# Editing a minibinder against the bacterial Killer protein

The target is Killer protein, from bacteria.

Target sequence: MILSFKHKGLEKFYKTGSTAGIIVAHSAKLKRILARLNSSKTAQDMNIPGWNLHPLSGNLVNHWSVKVNGNWRITFKLENGHAEIVDYQDYH

Starting binder: SKKEEYMKMIEYYRNLFIESMKKRGASSSDISKARSIFNSAIDLAKKGEKADDKLDKLEKYAELGDGSIIDYFEYFVDKKLKASQ

The two are predicted to dock like this:
């Protein structure tokens, strides 16, 4: 279950389908990523071929990254079967 | 070789996505456009070059077929790219 978003445009897209705050070309993949994240219990559930799942470094225990396209990523904290602090950013 | 295996998988998943478009009744025009983008990405993969712009364009067709197949196509394109570096 997704409990919170850091990125407001991504939250609006997830909740309403509005693409105003995201890159429209990403919309189909963002739908797949967010649908899977909503039903994920552990990080391994997000280990889909092509998504390049990996942990964030440093003190970000239980924080993960998956690839949207090019340099764009979805990051999230996954703990106790829920996703939090879901973000969407250009990762140069 | 690993590079040859990755290219075989890349072509396999292109064909699989095109078949999924046909099964869902996508127009011949949309199928032709998607195939052209796949083939451009395949050419880049053969050269060991990034295909990110082509992969982004393919996502516009994802809902006309089984979009999860594009994830596998991207996976093997990335494997081929990394094996070429």
């Amino acid at each position: 279950m997704i409990l919170s978003f850091k990125h407001k445009g991504l939250e609006k897209f997830y909740k309403t389908g509005s693409t105003a705050g995201i890159i429209v070309a990403h919309s189909a993949k963002l739908k797949r990523i967010l649908a899977r994240l909503n039903s994920s219990k552990t990080a391994q559930d997000m280990n889909i071929p092509g998504w390049n799942l990996h942990p964030l470094s440093g003190n970000l225990v239980n924080h993960w990254s998956v690839k949207v396209n090019g340099n764009w990523r979805i990051t999230f904290k996954l703990e106790n079967g829920h996703a939090e602090i879901v973000d969407y950013q250009d990762y140069h | 070789s690993k590079k040859e295996e990755y290219m075989k998988m890349i072509e396999y998943y292109r064909n699989l996505f095109i078949e999924s478009m046909k099964k869902r009744g996508a127009s011949s025009s949309d199928i032709s456009k998607a195939r052209s983008i796949f083939n451009s990405a395949i050419d880049l993969a053969k050269k060991g070059e990034k295909a990110d712009d082509k992969l982004d364009k393919l996502e516009k067709y994802a809902e006309l077929g089984d979009g999860s197949i594009i994830d596998y196509f991207e996976y093997f394109v990335d494997k081929k790219l990394k094996a070429s570096q």

All structures and binding effects described here are computed predictions, not experimental observations.

## Round 1: D71G

Variant D71G behaves as a severely compromised binder in the prediction. In helix 4 of the binder, Asp71 forms a salt bridge with target Arg32, and both hydrogen-bonds to and rests against target Trp51. Glycine has no side chain for these tasks and may also loosen the helix. No reliable binding arrangement emerges, and the starting sequence remains the working design.

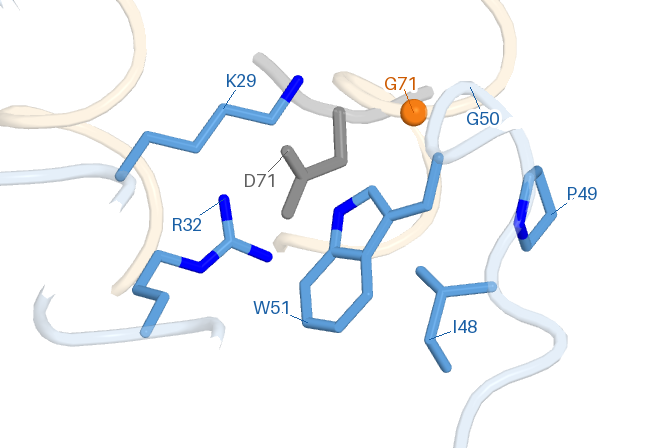
D71G near target Arg32 and Trp51, with the old side chain in gray, the new residue in orange and target residues in blue. Only one of the repeated predictions is pictured each time, with dashes for its possible hydrogen bonds; the discussion ignores those that don't recur across predictions.

## Round 2: E63W+E74S

After E63W+E74S, the predicted affinity is much lower. The binder gives up the salt bridges from Glu63, in helix 3, to target Lys31, and from Glu74, in helix 4, to target Lys29 and Lys67. Trp63 lies against target Arg32, while Ser74 finds no lasting partner. The binder's Gly67 backbone gains a hydrogen bond to Arg32, and its Asp71 shifts its packing from target Trp51 to Ile48. These contacts apparently cannot replace the charge pairs, though neither edit can be blamed alone.

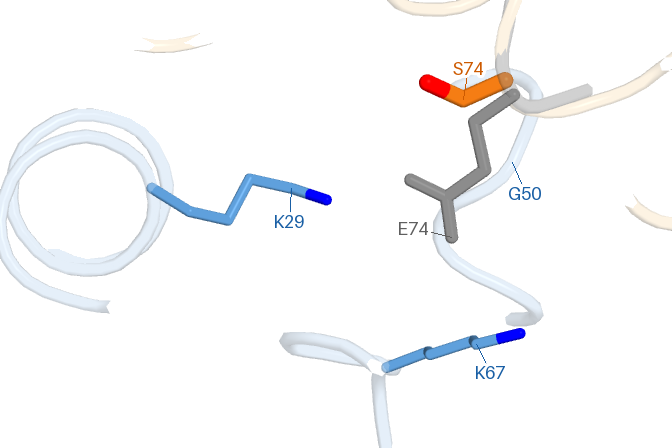
E74S with target Lys29, Gly50 and Lys67.

## Round 3: D52L

As for D52L, the binder is predicted to end up binding far worse. Its Asp52, in helix 3, only grazes target Asn69 and Gly70, yet with leucine the complex cannot be modelled with confidence. A hydrophobic group may suit this polar edge poorly, but such light contacts hardly explain the size of the loss.

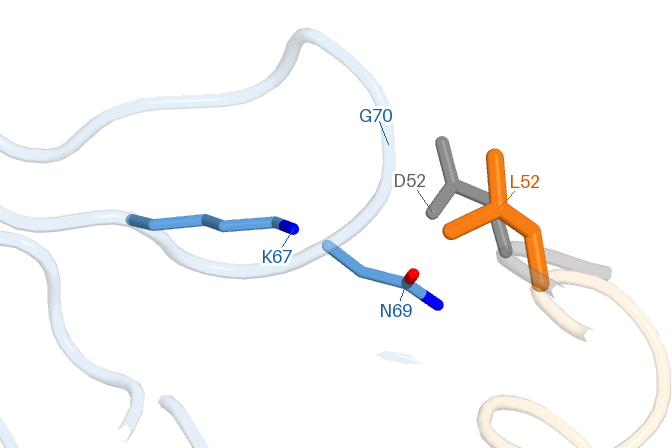
D52L with target Lys67, Asn69 and Gly70.

## Round 4: E59K+E63L

Compared with the working design, E59K+E63L produces much looser predicted binding. In helix 3, binder Glu59 leans on target Lys29 and pairs with Arg32, while Glu63 pairs with target Lys31. Lysine brings a positive charge to this basic patch, and leucine removes a negative one, which together may explain why the variant finds no dependable placement.

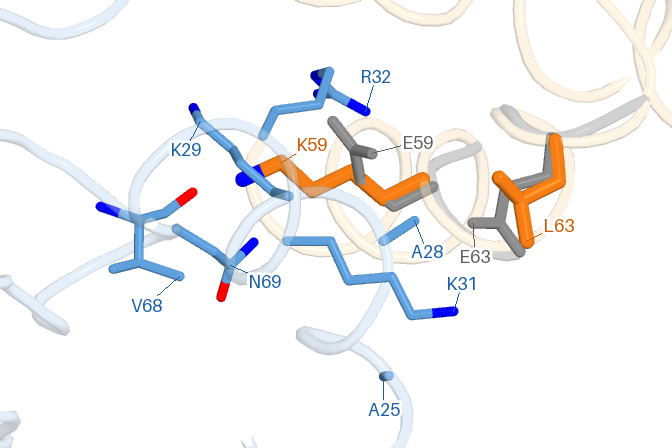
E59K+E63L laid onto the earlier design's pose, with target Lys29, Lys31 and Arg32.

## Round 5: A62I

Variant A62I is modelled as a much weaker binder. Ala62, in the binder's helix 3, just brushes target Ala28 and Arg32, and with isoleucine the docking becomes uncertain. The larger, branched side chain may crowd the interface or the binder's own helices.

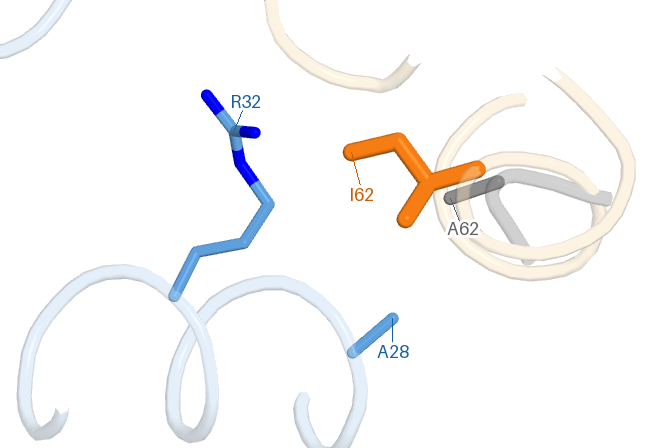
A62I with target Ala28 and Arg32.

## Round 6: E63D

After E63D, the computed affinity is lower. Binder Asp63 keeps the salt bridge that glutamate makes with target Lys31, so charge alone does not account for the difference. Aspartate is one methylene shorter and less favorable in a helix, and may make the same pairing at greater cost.

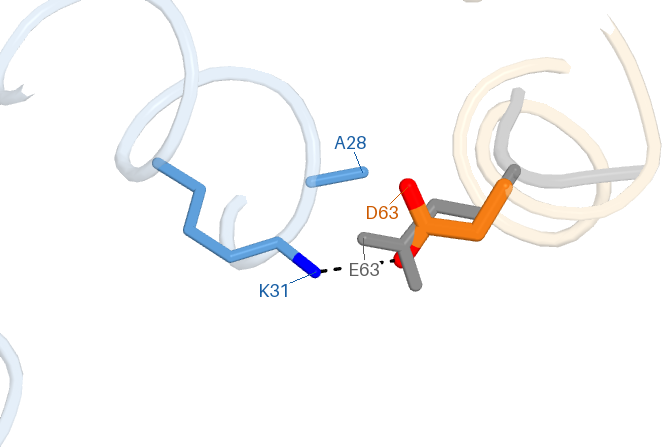
E63D with target Ala28 and Lys31.

## Round 7: Y72Q

With Y72Q, the binder is expected to bind better, and the edit enters the working design. In helix 4, Gln72 rests on Pro49 of a target loop, as tyrosine does before it. Elsewhere, binder Asp56 gains packing against target Ala25, and binder Asp78 a salt bridge with target Lys67. The slimmer, more flexible side chain may let both helices settle more favorably.

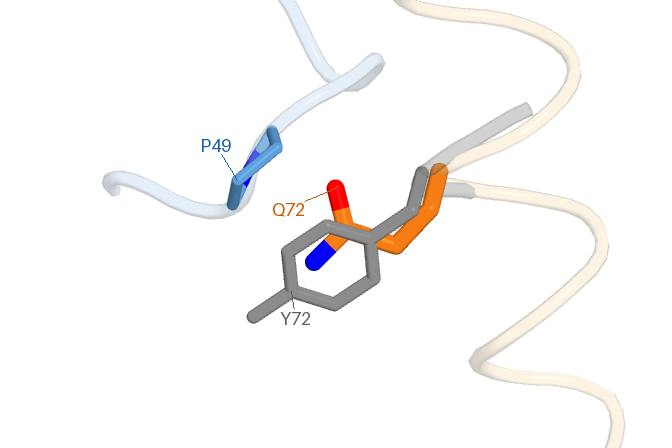
Y72Q with target Pro49.

## Round 8: D52S+Q72R

Relative to the working design, D52S+Q72R produces looser modelled binding. Binder Asp52 now has a backbone hydrogen bond with target Asn69 and packs against Gly70; serine keeps only the hydrogen bond. Binder Arg72 scarcely reaches target Pro49, on which glutamine sits. Reduced packing or a more positive charge near a basic target could be responsible, and the two edits cannot be separated.

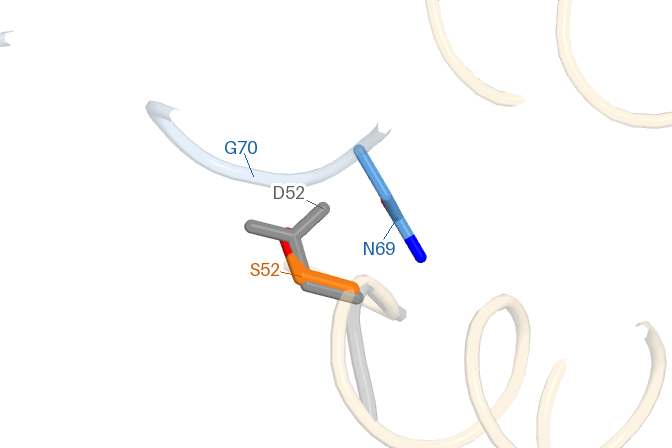
D52S with target Asn69 and Gly70.

## Round 9: L81F

Variant L81F is predicted to be a compromised binder. Neither leucine nor phenylalanine at this position, late in the binder's helix 4, holds a steady contact with the target, so the interface offers no explanation.

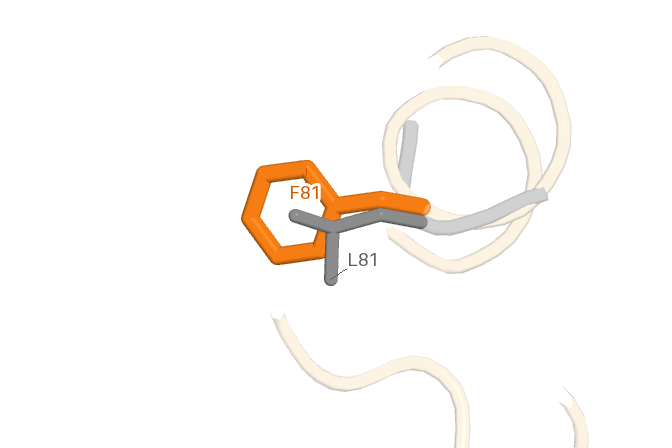
L81F, with no target residue close enough to be drawn.

## Round 10: E59P

After E59P, the expected affinity is far lower. Binder Glu59 loses its salt bridge with target Arg32, and no convincing complex forms. Proline also lacks the backbone amide hydrogen that a helix uses, so distortion of helix 3 may add to the loss of charge.

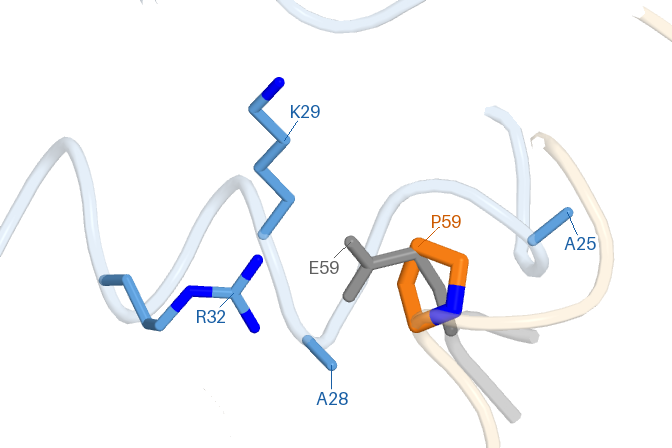
E59P laid onto the earlier design's pose, with target Lys29 and Arg32.

## Round 11: L55R+D78R

As for L55R+D78R, the binder ends up binding far worse in the prediction. Its Leu55, in helix 3, lightly touches target Asn69, and its Asp78, in helix 4, pairs with target Lys67. With both arginines, the binding geometry is unresolved. Repulsion between Arg78 and Lys67 is plausible, although Arg55 may also contribute.

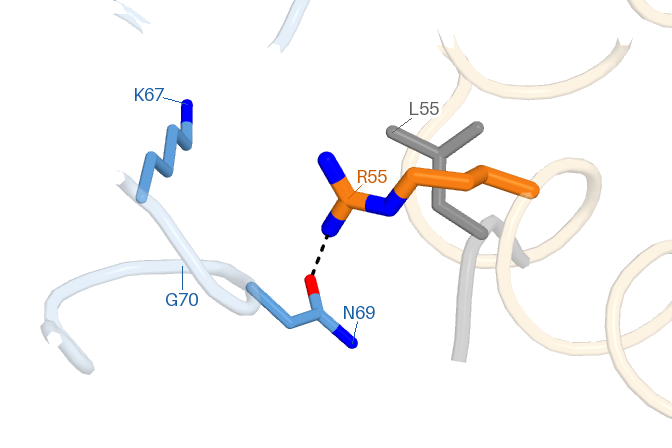
L55R with target Lys67, Asn69 and Gly70.

## Round 12: L58I

L58I produces tighter predicted binding than the working design and is carried forward with Y72Q. Neither side chain at this site in the binder's helix 3 keeps in contact with the target. Moving the branch point may adjust the binder's internal packing, but the contacts do not reveal a cause.

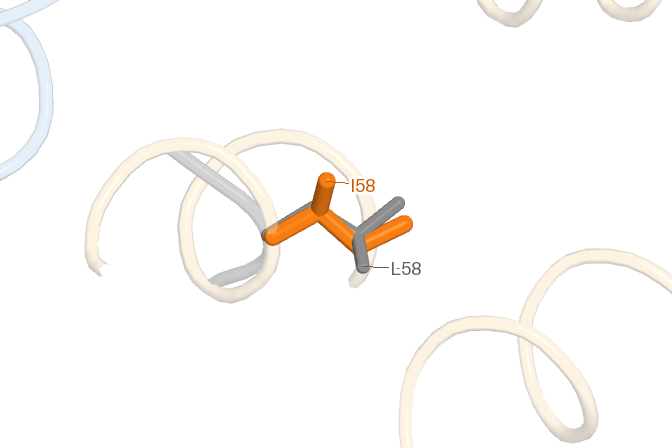
L58I, with no target residue near enough to show.

## Round 13: E59D+S68I

Variant E59D+S68I behaves as a heavily compromised binder when modelled. Binder Asp59 retains the salt bridge with target Arg32. In helix 4, where Ser68 only skims Arg32, Ile68 packs against target Arg32, Ile48 and Trp51. However, binder Asp52 and Asp56 lose their hydrogen bonds with target Asn69, and Asp56 leaves target Ala25. The shorter acid, the added bulk or both may shift the binder, gaining contact in one area at the expense of another.

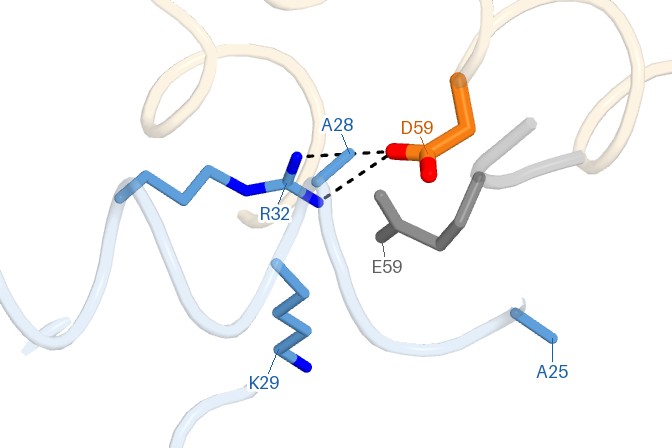
E59D with target Ala25, Lys29 and Arg32.

## Round 14: L81F

After L81F, now made in a design carrying Ile58, the computed affinity is much lower. Again, neither Leu81 nor Phe81 of the binder engages the target consistently. The repeated loss may mean that the ring fits the binder's own fold poorly, although the contacts cannot confirm this.

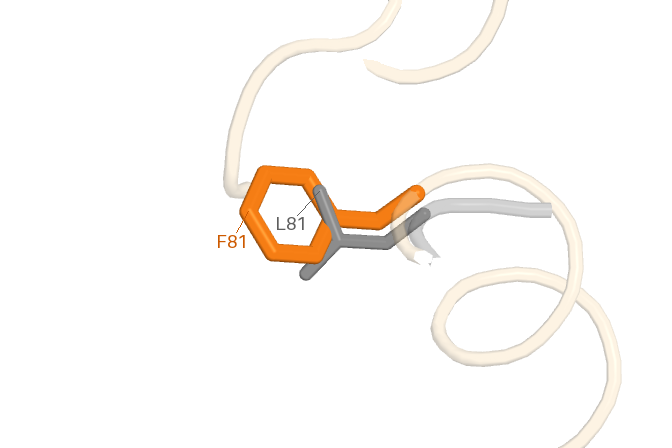
L81F, with no target residue within drawing range.

## Round 15: E63Y+Q72T

With E63Y+Q72T, the binder is expected to bind far worse. Tyrosine removes the charge that binder Glu63 offers target Lys31, and threonine replaces the glutamine lying on target Pro49 with a shorter, branched group. The variant has no trustworthy bound position. This agrees with the other losses on replacing Glu63, though threonine may share the responsibility.

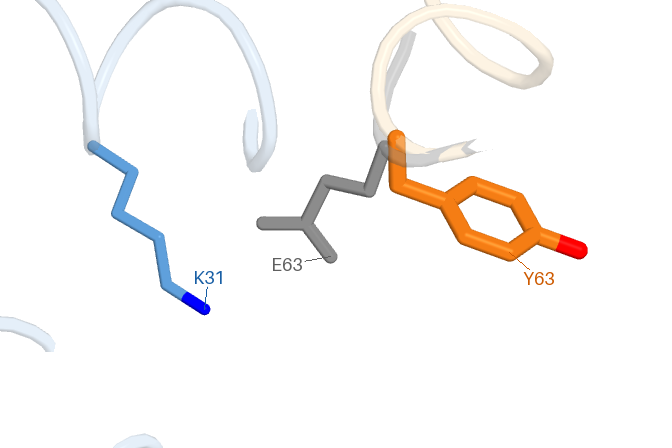
E63Y with target Lys31.

## Round 16: E59V+E74Q

Against the working design, E59V+E74Q produces much looser computed binding. Binder Glu59 and Glu74 form salt bridges with target Arg32 and Lys29, respectively. Both replacements are neutral, and no well-defined complex results. Lost electrostatic attraction is a likely cause, with each edit's share unknown.

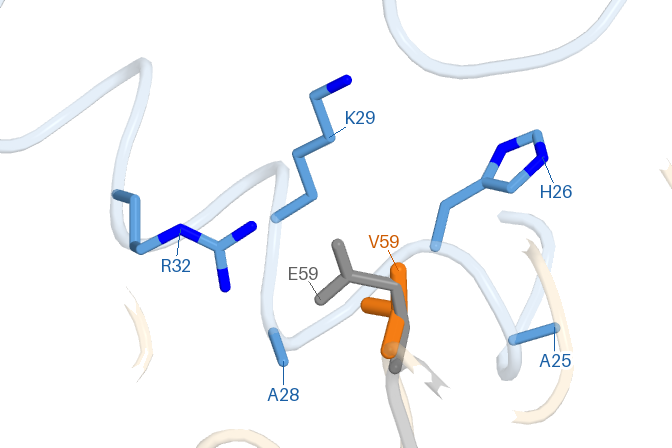
E59V laid onto the earlier design's pose, with target Lys29 and Arg32.

## Round 17: I10L+K80M

Variant I10L+K80M is predicted to be an improved binder, and both edits are kept. Binder positions 10, in helix 1, and 80, in helix 4, make no persistent target contact before or after, but binder Asp52 gains packing against target Gly70. Leucine and methionine both suit helices, so the benefit may come through the fold; neither edit can be credited alone.

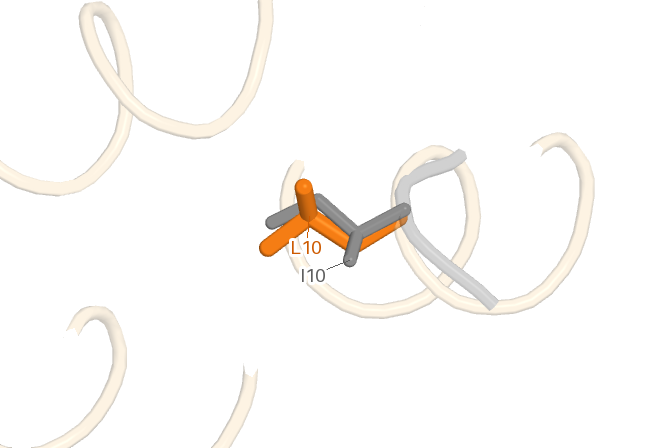
I10L, with no target residue close enough to appear.

## The design carrying I10L+L58I+Y72Q+K80M

The best design overall combines these four edits and is predicted to bind far better than the starting one, with a confidently modelled interface.

Final binder: SKKEEYMKMLEYYRNLFIESMKKRGASSSDISKARSIFNSAIDLAKKGEKADDKLDKIEKYAELGDGSIIDQFEYFVDKMLKASQ

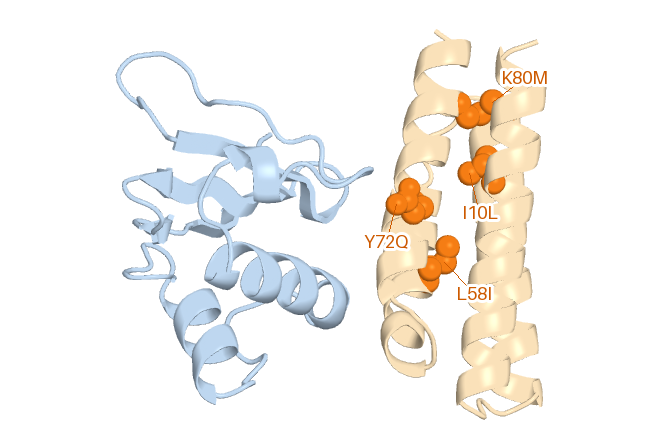
The whole final complex, with the target in pale blue, the binder in pale orange and the side chains that differ from the start as orange spheres.

## What this target wants from a binder

The predictions favor an acidic face on helices 3 and 4, matched to the target's basic residues. Binder Glu59 and Asp71 pair with target Arg32, Glu63 with Lys31, Glu74 with Lys29, and Asp78 with Lys67, while Asp71 also engages target Trp51. Single edits support aspartate at 71 and glutamate over aspartate at 63. The evidence at 59, 74 and 78 is less direct, coming from paired edits or proline.

Around these charges, the favored design places binder Asp52 and Asp56 against target Asn69, and binder Gln72 and Tyr75 on target Pro49, with glutamine preferred to tyrosine at 72. Away from the interface, the predictions favor Ile58, Leu81, and Leu10 together with Met80.

They argue against neutralizing or reversing the binder's interface acids, putting proline at 59 or glycine at 71, and adding bulk with isoleucine at 62 or phenylalanine at 81. New hydrophobic packing appears to be a poor trade when existing salt bridges or hydrogen bonds are lost with it.